Designing a nanobody against a bacterial CARD domain-containing protein

Our target is a CARD domain-containing protein from an unclassified gammaproteobacterium, and our binder is a nanobody. Both are numbered sequentially along the chains shown here.

Target sequence: MLMKLIRGGKRTASINEQDWRFVQQGLNQCLASGFITEAERRRIMKYLETNERVEVAVRSLMTGSRSVNSFILSLLQAADDSQLRNDS

Starting nanobody: QVQLVESGGGLVQAGGSLRLSCAASGSILSDGIMGWYRQAPGKERELVAAIDVVDGTTYYADSVKGRFTISRDNAKNTVYLQMNSLKPEDTAVYYCAAFDFEEFEIYWGQGTQVTVSS

Co-folded model of the target and the binder:
């Protein structure tokens, strides 16, 4: 399911399906509250699916080592930066 | 229950500077994000800058990077947006917002007008 959406066939090696669903639910709540737009949600999802360093960030969130706040802000910034690199 | 009061908006010439302030009152947001959105007539509201109230992690939209700086005074529960090198396209109503992800609640200020003339 999620692996079919990852461009180029790359796997998110250490993010299991349960953790992935948890992250998606959190992003959906951010969308519903108005914190992010649907376009921003799509950019964040693309970044998560294609960036191998995201593993550490997701583990820190799931273990409670990192707050939801800094996780979301860092994701939004990283997704924007990644899009700029791809577009240039 | 968080109440947000913006101040510092106004009319300024292109190239000028303004500093917006947002004071939070009522329940103190001990864990969350404060930020600034803007909305120009006929356009969607967009996130301009945000800051984590705990660790100070920031976000900036590409359109304002290098020109705008968000900061927080923890003692005063106040967030600032320093806007430098202002352009006519920065003209908008600027809204302060606070996000409480523990309750998944967002709180909005009433907005302050910023107008940049050429």
């Amino acid at each position: 399911m999620l692996m079919k959406l990852i461009r180029g066939g790359k796997r998110t090696a250490s993010i299991n399906e349960q953790d992935w669903r948890f992250v998606q639910q959190g992003l959906n709540q951010c969308l519903a509250s108005g914190f992010i737009t649907e376009a921003e949600r799509r950019r964040i999802m693309k970044y998560l699916e294609t960036n191998e360093r995201v593993e550490v960030a997701v583990r820190s969130l799931m273990t409670g080592s990192r707050s939801v706040n800094s996780f979301i802000l860092s994701l939004l910034q990283a997704a924007d930066d990644s899009q700029l690199r791809n577009d240039s | 229950q968080v109440q947000l009061v913006e101040s510092g908006g106004g009319l300024v010439q292109a190239g000028g500077s303004l500093r917006l302030s947002c004071a939070a009152s009522g329940s103190i947001l001990s864990d969350g994000i404060m930020g600034w959105y803007r909305q120009a007539p006929g356009k969607e509201r967009e996130l301009v800058a945000a800051i984590d109230v705990v660790d100070g992690t920031t976000y900036y939209a590409d359109s304002v990077k290098g020109r705008f700086t968000i900061s927080r005074d923890n003692a005063k529960n106040t967030v600032y947006l320093q806007m430098n090198s202002l352009k006519p396209e920065d003209t908008a109503v600027y809204y302060c917002a606070a996000f409480d992800f523990e309750e998944f609640e967002i709180y909005w200020g009433q907005g302050t007008q910023v107008t940049v003339s050429s």

Nothing you hear today was measured at the bench: the structures and the effects on binding are all computational predictions.

We begin with Y59->F, in CDR2 of the nanobody. The replacement is predicted to destabilize the complex relative to the starting design, so Y59 stays. In the start, Y59 lies against L76 and Q77 of the target and hydrogen-bonds to the target's D80. Phenylalanine keeps the aromatic ring but gives up the hydroxyl, and the prediction no longer settles on a clear placement for this side chain. The likely cost is the lost hydrogen bond to D80, since a plain ring has nothing polar to offer an aspartate.

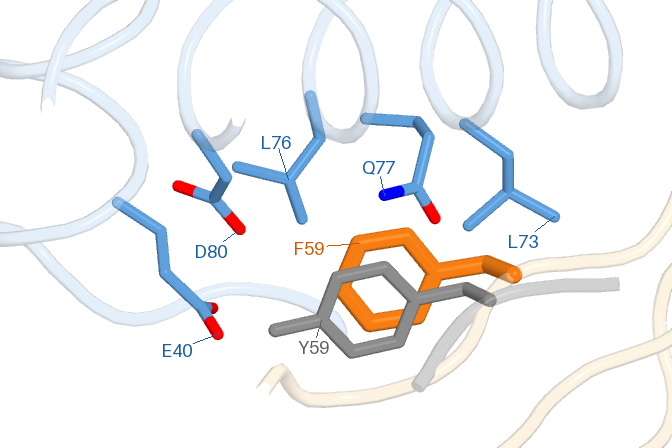
Close-up of Y59->F, with the old side chain in gray, the new one in orange and target residues E40, L73, L76, Q77 and D80 in blue. The close-ups each come from a single predicted structure, whose polar contacts are dashed; the text goes by what most predictions agree on, which may be fewer bonds.

The next variant moves to CDR3 and carries F101->I. It underperforms the starting design in silico, and F101 is kept. Before the change, F101 makes a greasy contact with V68 of the target. Isoleucine is also greasy, but smaller and not aromatic, and its position against the target is not predicted with any confidence. Without a dependable set of new contacts, we can't say what exactly is lost, and the reason stays open.

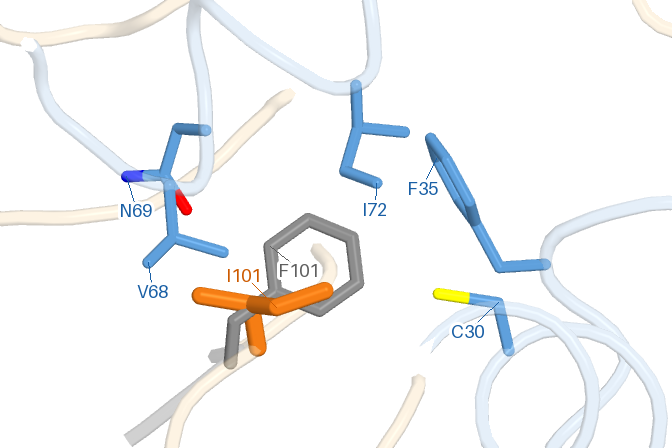
Close-up of F101->I, with target residues C30, F35, V68, N69 and I72.

Now CDR1, and G32->K. Predicted affinity stays about where it was, so the starting design remains the running best. G32 has no side chain to speak of; it contributes through its backbone, which hydrogen-bonds to the target's N69. With lysine there, that bond is gone and only a marginal contact with N69 remains. Elsewhere, the nanobody's D52 loses its hydrogen bond to the backbone of S70. Those are two losses with no visible compensation, yet the prediction hardly moves. The contacts don't explain why, though one reading is that the G32 backbone bond counts for little.

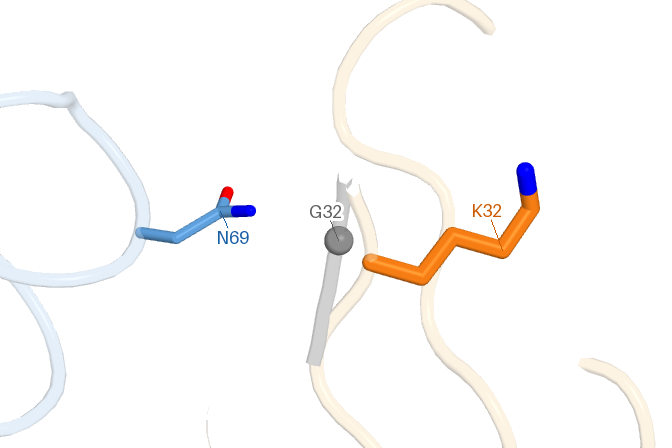
Close-up of G32->K, with target residue N69.

The same position gets a different side chain in G32->Y. The predicted effect is again close to neutral, and G32 is retained. Tyrosine brings a large aromatic ring where lysine brought a charge, but the result at N69 is similar: the backbone hydrogen bond disappears and a glancing contact takes its place. One thing is gained, as the nanobody's F101 now rests against I72 of the target. That extra greasy contact may offset the lost bond, but the balance is too fine to be sure.

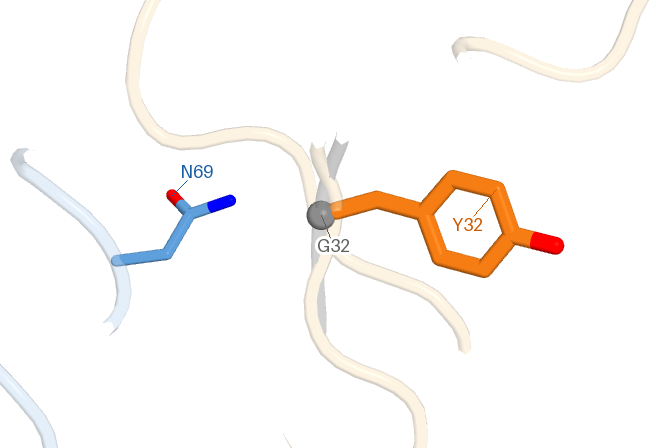
Close-up of G32->Y, with target residue N69.

We return to position 59 in CDR2, this time with Y59->L. This replacement is expected to reduce affinity, and the tyrosine stays. Recall what Y59 does: it covers L76 and Q77 and hydrogen-bonds to D80. Leucine is still greasy, which could suit L76, but it has neither the ring nor the hydroxyl, and its placement is not settled in the prediction. As with phenylalanine, the hydrogen bond to D80 is something the new side chain cannot make, and that is the simplest explanation for both results.

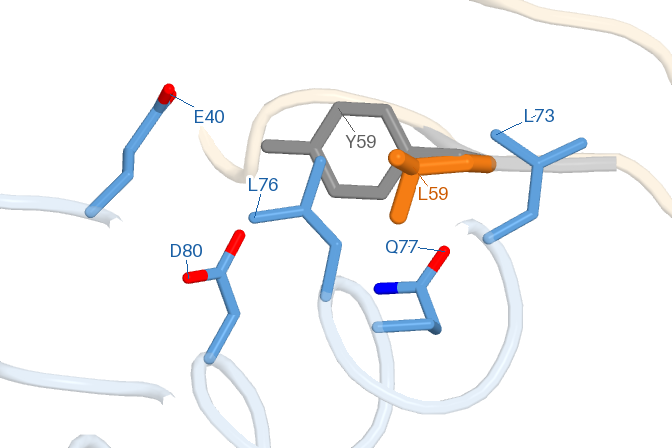
Close-up of Y59->L, with the variant laid onto the earlier design's pose and target residues E40, L73, L76, Q77 and D80.

The following variant is E103->T, in CDR3. It outperforms the starting design in silico and becomes the running best, so T103 is carried forward. What is striking is how little the interface says about it. E103 has no lasting contact with the target, and neither does T103. The replacement does remove one negative charge from a stretch of CDR3 that is crowded with acidic residues, and that may help, but no contact confirms it.

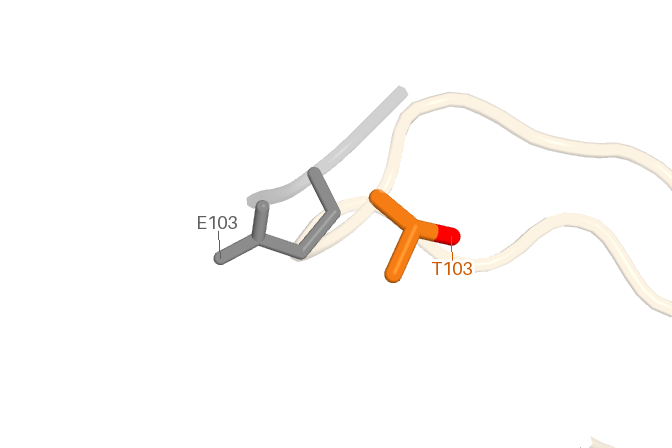
Close-up of E103->T, where no target residue is close enough to be drawn.

On that new background we try I33->T, in CDR1. Predicted affinity decreases sharply, and I33 is kept. In the running best, I33 sits against F35, N69 and L73 of the target, two of which are strongly hydrophobic. Threonine is smaller and more polar, and the prediction finds no reliable position for it. A plausible reason is that it fills the space beside F35 and L73 poorly and offers them less greasy surface.

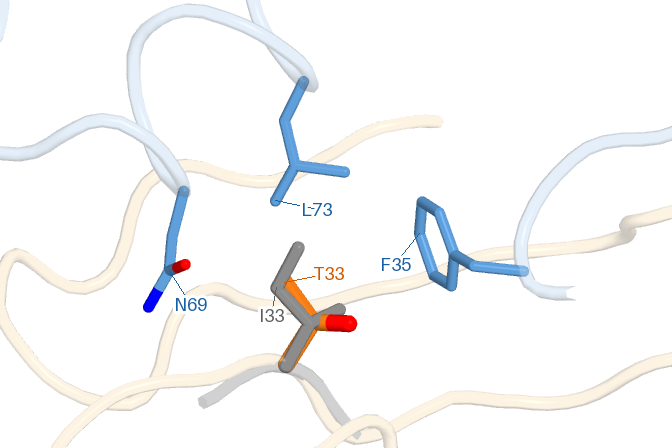
Close-up of I33->T, with the variant laid onto the earlier design's pose and target residues F35, N69 and L73.

Back in CDR2, the next variant is D52->Q. It is predicted to destabilize the complex, so the aspartate remains. D52 is a busy residue: its side chain hydrogen-bonds to S67 and to the backbone of S70, and it also lies against N69. Glutamine can still form hydrogen bonds, but it is longer and carries no charge, and its contacts are not confidently predicted. Probably the shorter, charged side chain is better matched to this polar stretch of the target.

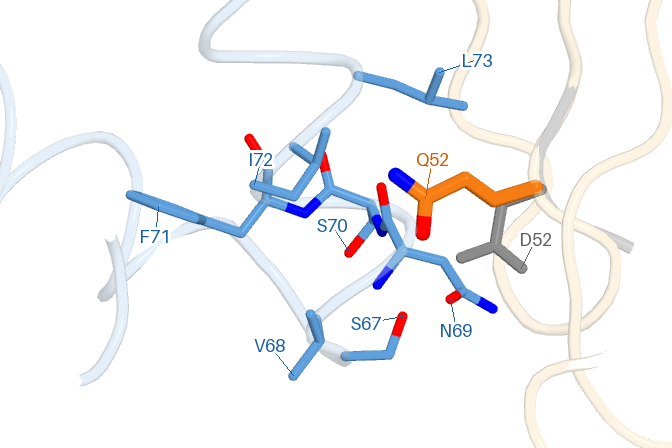
Close-up of D52->Q, with the variant laid onto the earlier design's pose and target residues S67, V68, N69, S70, F71, I72 and L73.

Next comes I106->P, near the end of CDR3. The predicted effect is positive, and P106 joins T103 in the running best. Taken alone, position 106 seems to lose out: I106 covers F35 of the target, while P106 has only a slight contact with S33. The neighbors change too. The nanobody's A50 now touches F35, F99 reaches G34, and D52 gains a hydrogen bond to N69 while losing the one to the backbone of S70. These gains around F35 and G34 may outweigh what the isoleucine gave.

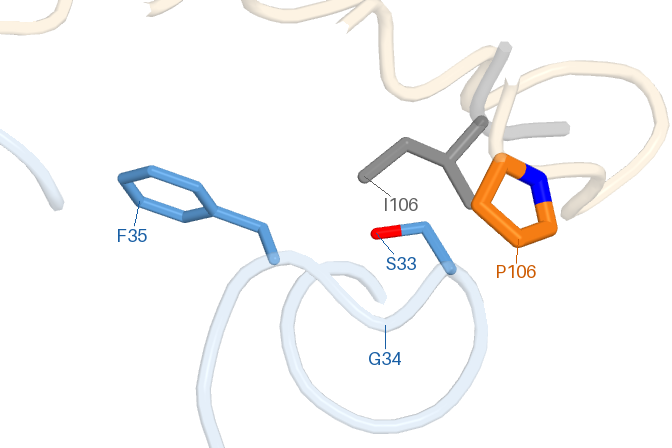
Close-up of I106->P, with target residues S33, G34 and F35.

Now three replacements together: I33->F + I51->R + F99->L. This variant falls far below the running best in predicted affinity, and none of the three is adopted. Beforehand, I33 in CDR1 lies on F35, N69 and L73, I51 in CDR2 only grazes L73, and F99 in CDR3 covers S33, G34 and F35. Afterward, no placement is confident for any of the three new side chains. Arginine puts a positive charge close to a greasy leucine, and leucine at 99 gives up an aromatic ring, so either could hurt, but this variant can't tell us which does.

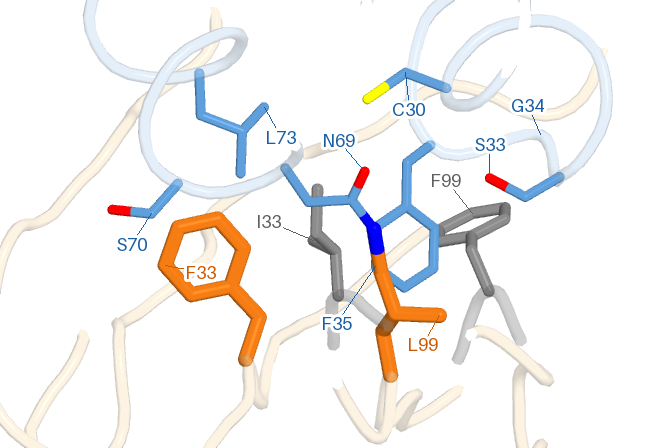
Close-up of I33->F and F99->L, with target residues C30, S33, G34, F35, N69, S70 and L73.

Another triple follows, entirely within CDR3: F101->T + F104->S + E105->T. Predicted affinity increases by a large margin, and all three replacements are carried forward. In the running best until now, F101 spreads over Q29, C30, S33 and N69, and F104 over Q29, A32 and S33. In their place, T101 touches Q29 and hydrogen-bonds to N69, while S104 rests on A32. Position 105 has only a faint contact with S33, before and after. V54 in CDR2 now touches S67, but the backbone bond from G32 to N69 is lost, as are D52's hydrogen bond and packing at N69. Small polar side chains may suit this largely polar patch better than two exposed phenylalanines, although the three effects can't be separated here.

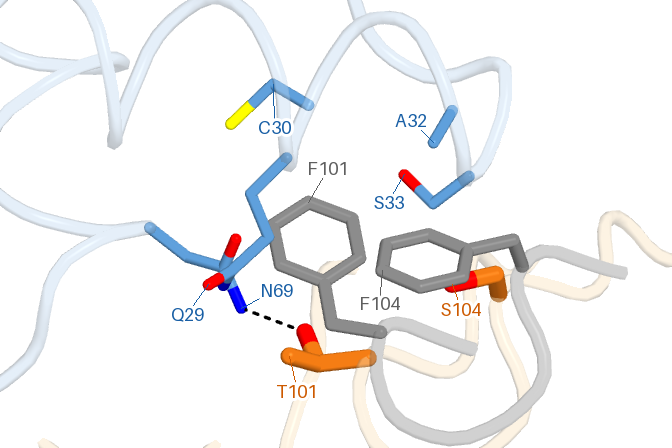
Close-up of F101->T and F104->S, with target residues Q29, C30, A32, S33 and N69.

With that background set, we test F99->I in CDR3. It underperforms the running best in silico, and F99 stays. The phenylalanine covers S33, G34 and F35; the isoleucine reaches only F35. The whole nanobody also shifts on the target. D31 and D52 both form salt bridges with the target's R66, and the backbone of L47 hydrogen-bonds to E40, but D52 lets go of S67 and S70, and V54 leaves S67. Losing the broad aromatic side chain is a likely part of the cost, and the new salt bridges evidently don't make up for it in the prediction.

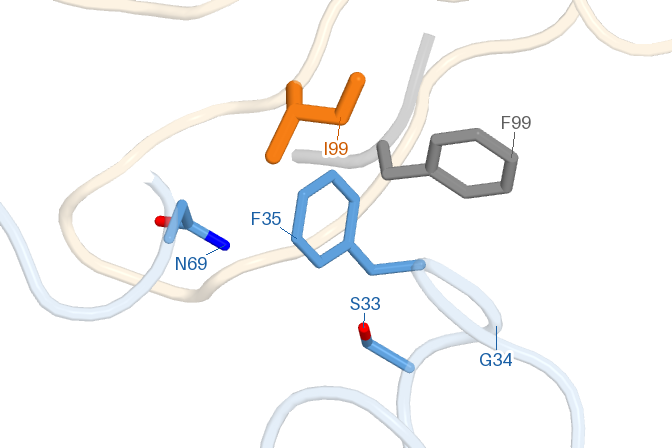
Close-up of F99->I, with target residues S33, G34, F35 and N69.

The next variant combines I28->T + I33->T + F99->I. The predicted effect is strongly negative, and the running best is unchanged. Position 28, in CDR1, has no lasting contact with the target either way. T33 still touches F35 and gains a hydrogen bond to N69, but no longer reaches L73. I99 again covers only F35. Further off, V54 loses S67, T101 loses both Q29 and its hydrogen bond to N69, and the nanobody's D62 ends up near D80, where two negative charges repel. I33->T and F99->I were each unfavorable on their own, the former on an earlier background, so both probably contribute, in shares we can't assign.

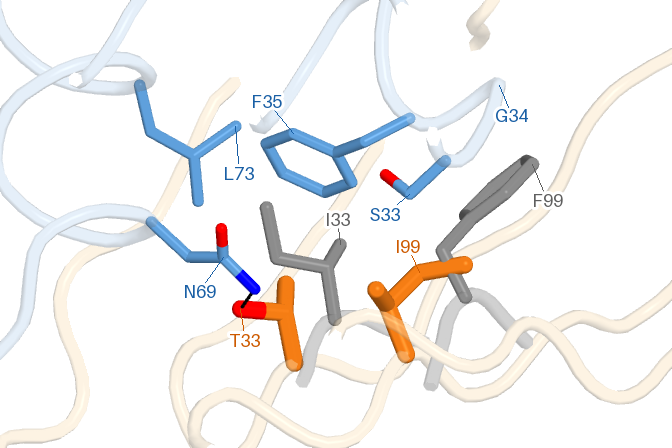
Close-up of I33->T and F99->I, with target residues S33, G34, F35, N69 and L73.

We go to CDR2 for V54->G. This replacement is expected to reduce affinity, and V54 remains. The valine rests against the target's S67; glycine, having no side chain, makes no lasting contact at all. Two CDR3 contacts vanish as well, T101 with Q29 and S104 with A32. The simplest reading is that the small greasy side chain does useful work at S67, and that removing it also loosens the neighborhood.

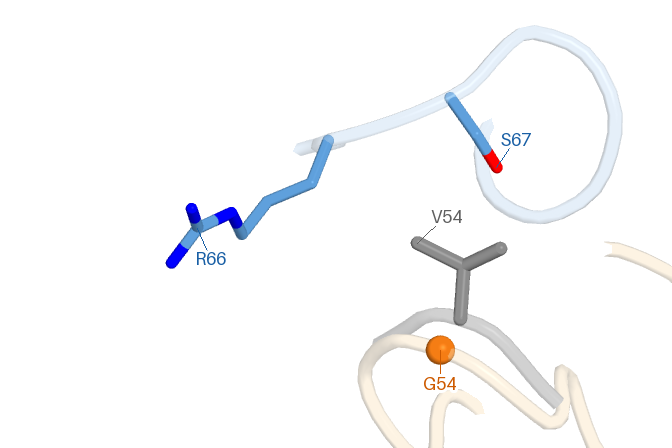
Close-up of V54->G, with target residues R66 and S67.

In CDR1, the variant is S30->T. Predicted affinity is essentially unchanged, so S30 is kept. Neither side chain has a lasting contact with the target, and the two are chemically close, both small and both carrying a hydroxyl. A near-neutral result is what one would expect from that.

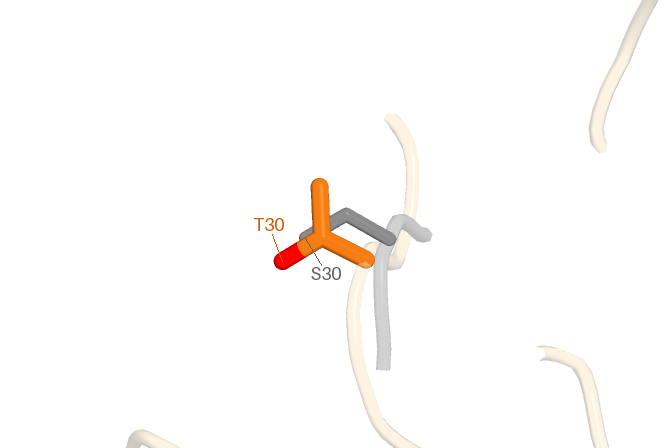
Close-up of S30->T, where no target residue is close enough to be drawn.

Position 101 in CDR3 comes up again, now as T101->L. The variant is predicted to destabilize the complex strongly, and T101 is retained. The threonine touches Q29 and hydrogen-bonds to N69, whereas the leucine lies against S67 and the nanobody shifts. In the new pose D31 forms a salt bridge with R66, Y37 covers F35, and the side chain of R45 hydrogen-bonds to the backbone of G34. Against that, D52 loses S67 and S70, and V54 loses S67. Leucine can't replace the hydrogen bond to N69, which is probably one reason for the fall.

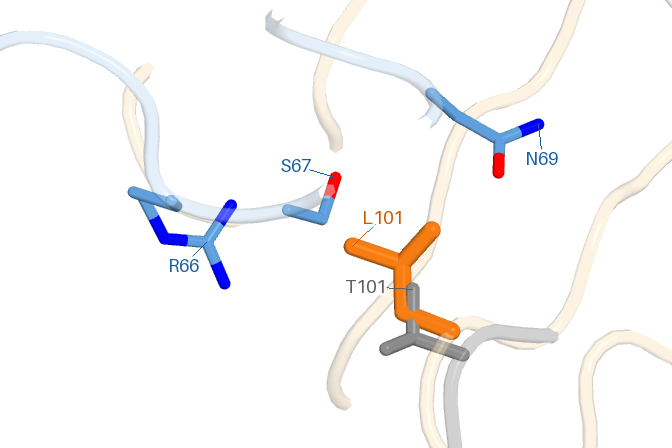
Close-up of T101->L, with the old binder laid onto the new pose and target residues R66, S67 and N69.

Now I33->F on its own, in CDR1. It comes out level with the running best in silico, and I33 stays in place. The isoleucine touches F35, N69 and L73, and the phenylalanine touches all three plus S70. The pose shifts here too: D31 pairs with R66, Y37 covers F35, and the backbone of R45 hydrogen-bonds to T37, while D52 loses S67 and S70 and V54 loses S67. Both side chains are large and greasy, which suits F35 and L73, and that may be why the exchange costs so little.

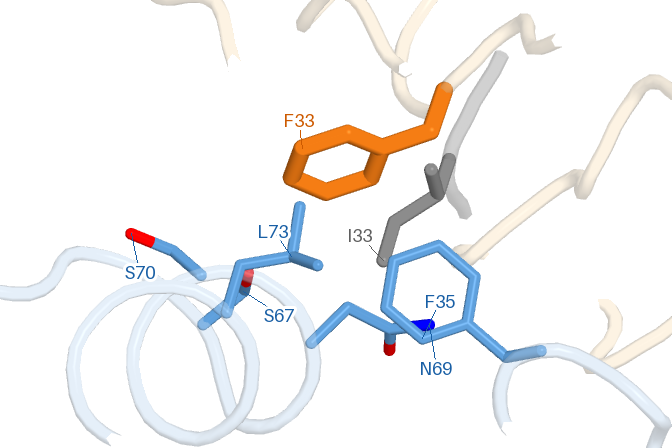
Close-up of I33->F, with target residues F35, S67, N69, S70 and L73.

Then G32->R, also in CDR1. Predicted affinity decreases, and the glycine is kept. G32 has only a slight contact with N69 in the running best, and R32 has no lasting one. The nanobody shifts: I33 now touches S70, Y37 covers F35, and the backbone of L47 hydrogen-bonds to E40, but D52 again loses S67 and S70, and V54 loses S67. A bulky positive side chain without a partner may be a burden, yet lysine was near neutral here on the starting background, so the explanation is tentative.

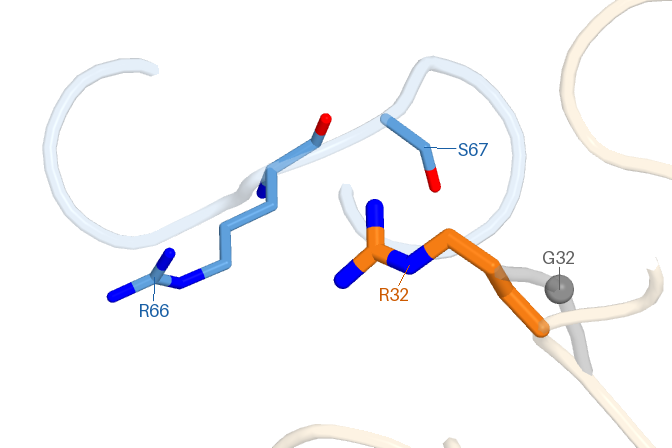
Close-up of G32->R, with the old binder laid onto the new pose and target residues R66 and S67.

That was the last variant. The overall best is the design that took in the CDR3 triple, carrying F101->T + E103->T + F104->S + E105->T + I106->P. Its predicted affinity is far above that of the start, and its modelled interface is held with moderate confidence.

Best design: QVQLVESGGGLVQAGGSLRLSCAASGSILSDGIMGWYRQAPGKERELVAAIDVVDGTTYYADSVKGRFTISRDNAKNTVYLQMNSLKPEDTAVYYCAAFDTETSTPYWGQGTQVTVSS

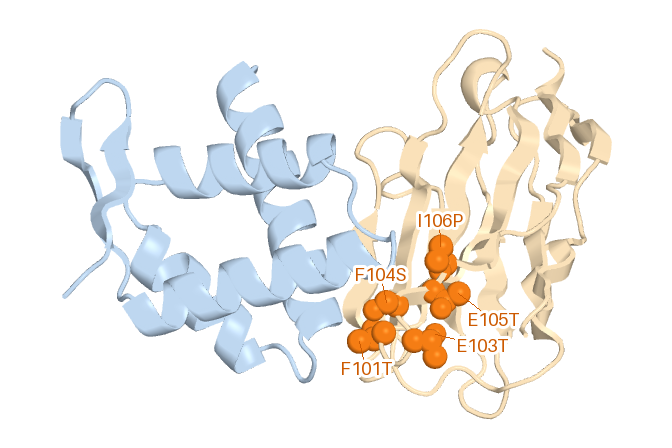
The whole final complex, with the target in pale blue, the binder in pale orange and the side chains that differ from the start as orange spheres.

So what does this target seem to want from a binder? The predictions favor a large greasy side chain at position 33, facing F35 and L73: isoleucine and phenylalanine come out level, while threonine does badly. They favor phenylalanine at 99, over S33, G34 and F35; isoleucine is worse there, and leucine was tried only in company. At 59 they favor tyrosine, whose ring covers L76 and Q77 while its hydroxyl is free to bond with D80, and neither phenylalanine nor leucine replaces it. Aspartate at 52 is preferred to glutamine beside S67 and S70, and valine at 54 to glycine.

In CDR3, the predictions favor a small polar side chain at 101, near Q29 and N69. Threonine there arrived with two other replacements, so its own share is uncertain, but changing it to leucine is strongly unfavorable. The gains from threonine at 103 and proline at 106 stand on their own, even though direct contacts explain them poorly. Position 32 accepts lysine or tyrosine without clear benefit, and arginine looks best avoided.

One caution about reading contacts. When the nanobody shifts, D52 and V54 tend to lose S67 and S70, and D31 often picks up R66. That happens in variants that fall and in one that holds level, so a new salt bridge alone is no sign of a better design. Other contacts, such as K65 with D81 or D55 with R66 and S70, were never varied, so their worth remains untested even in the computer.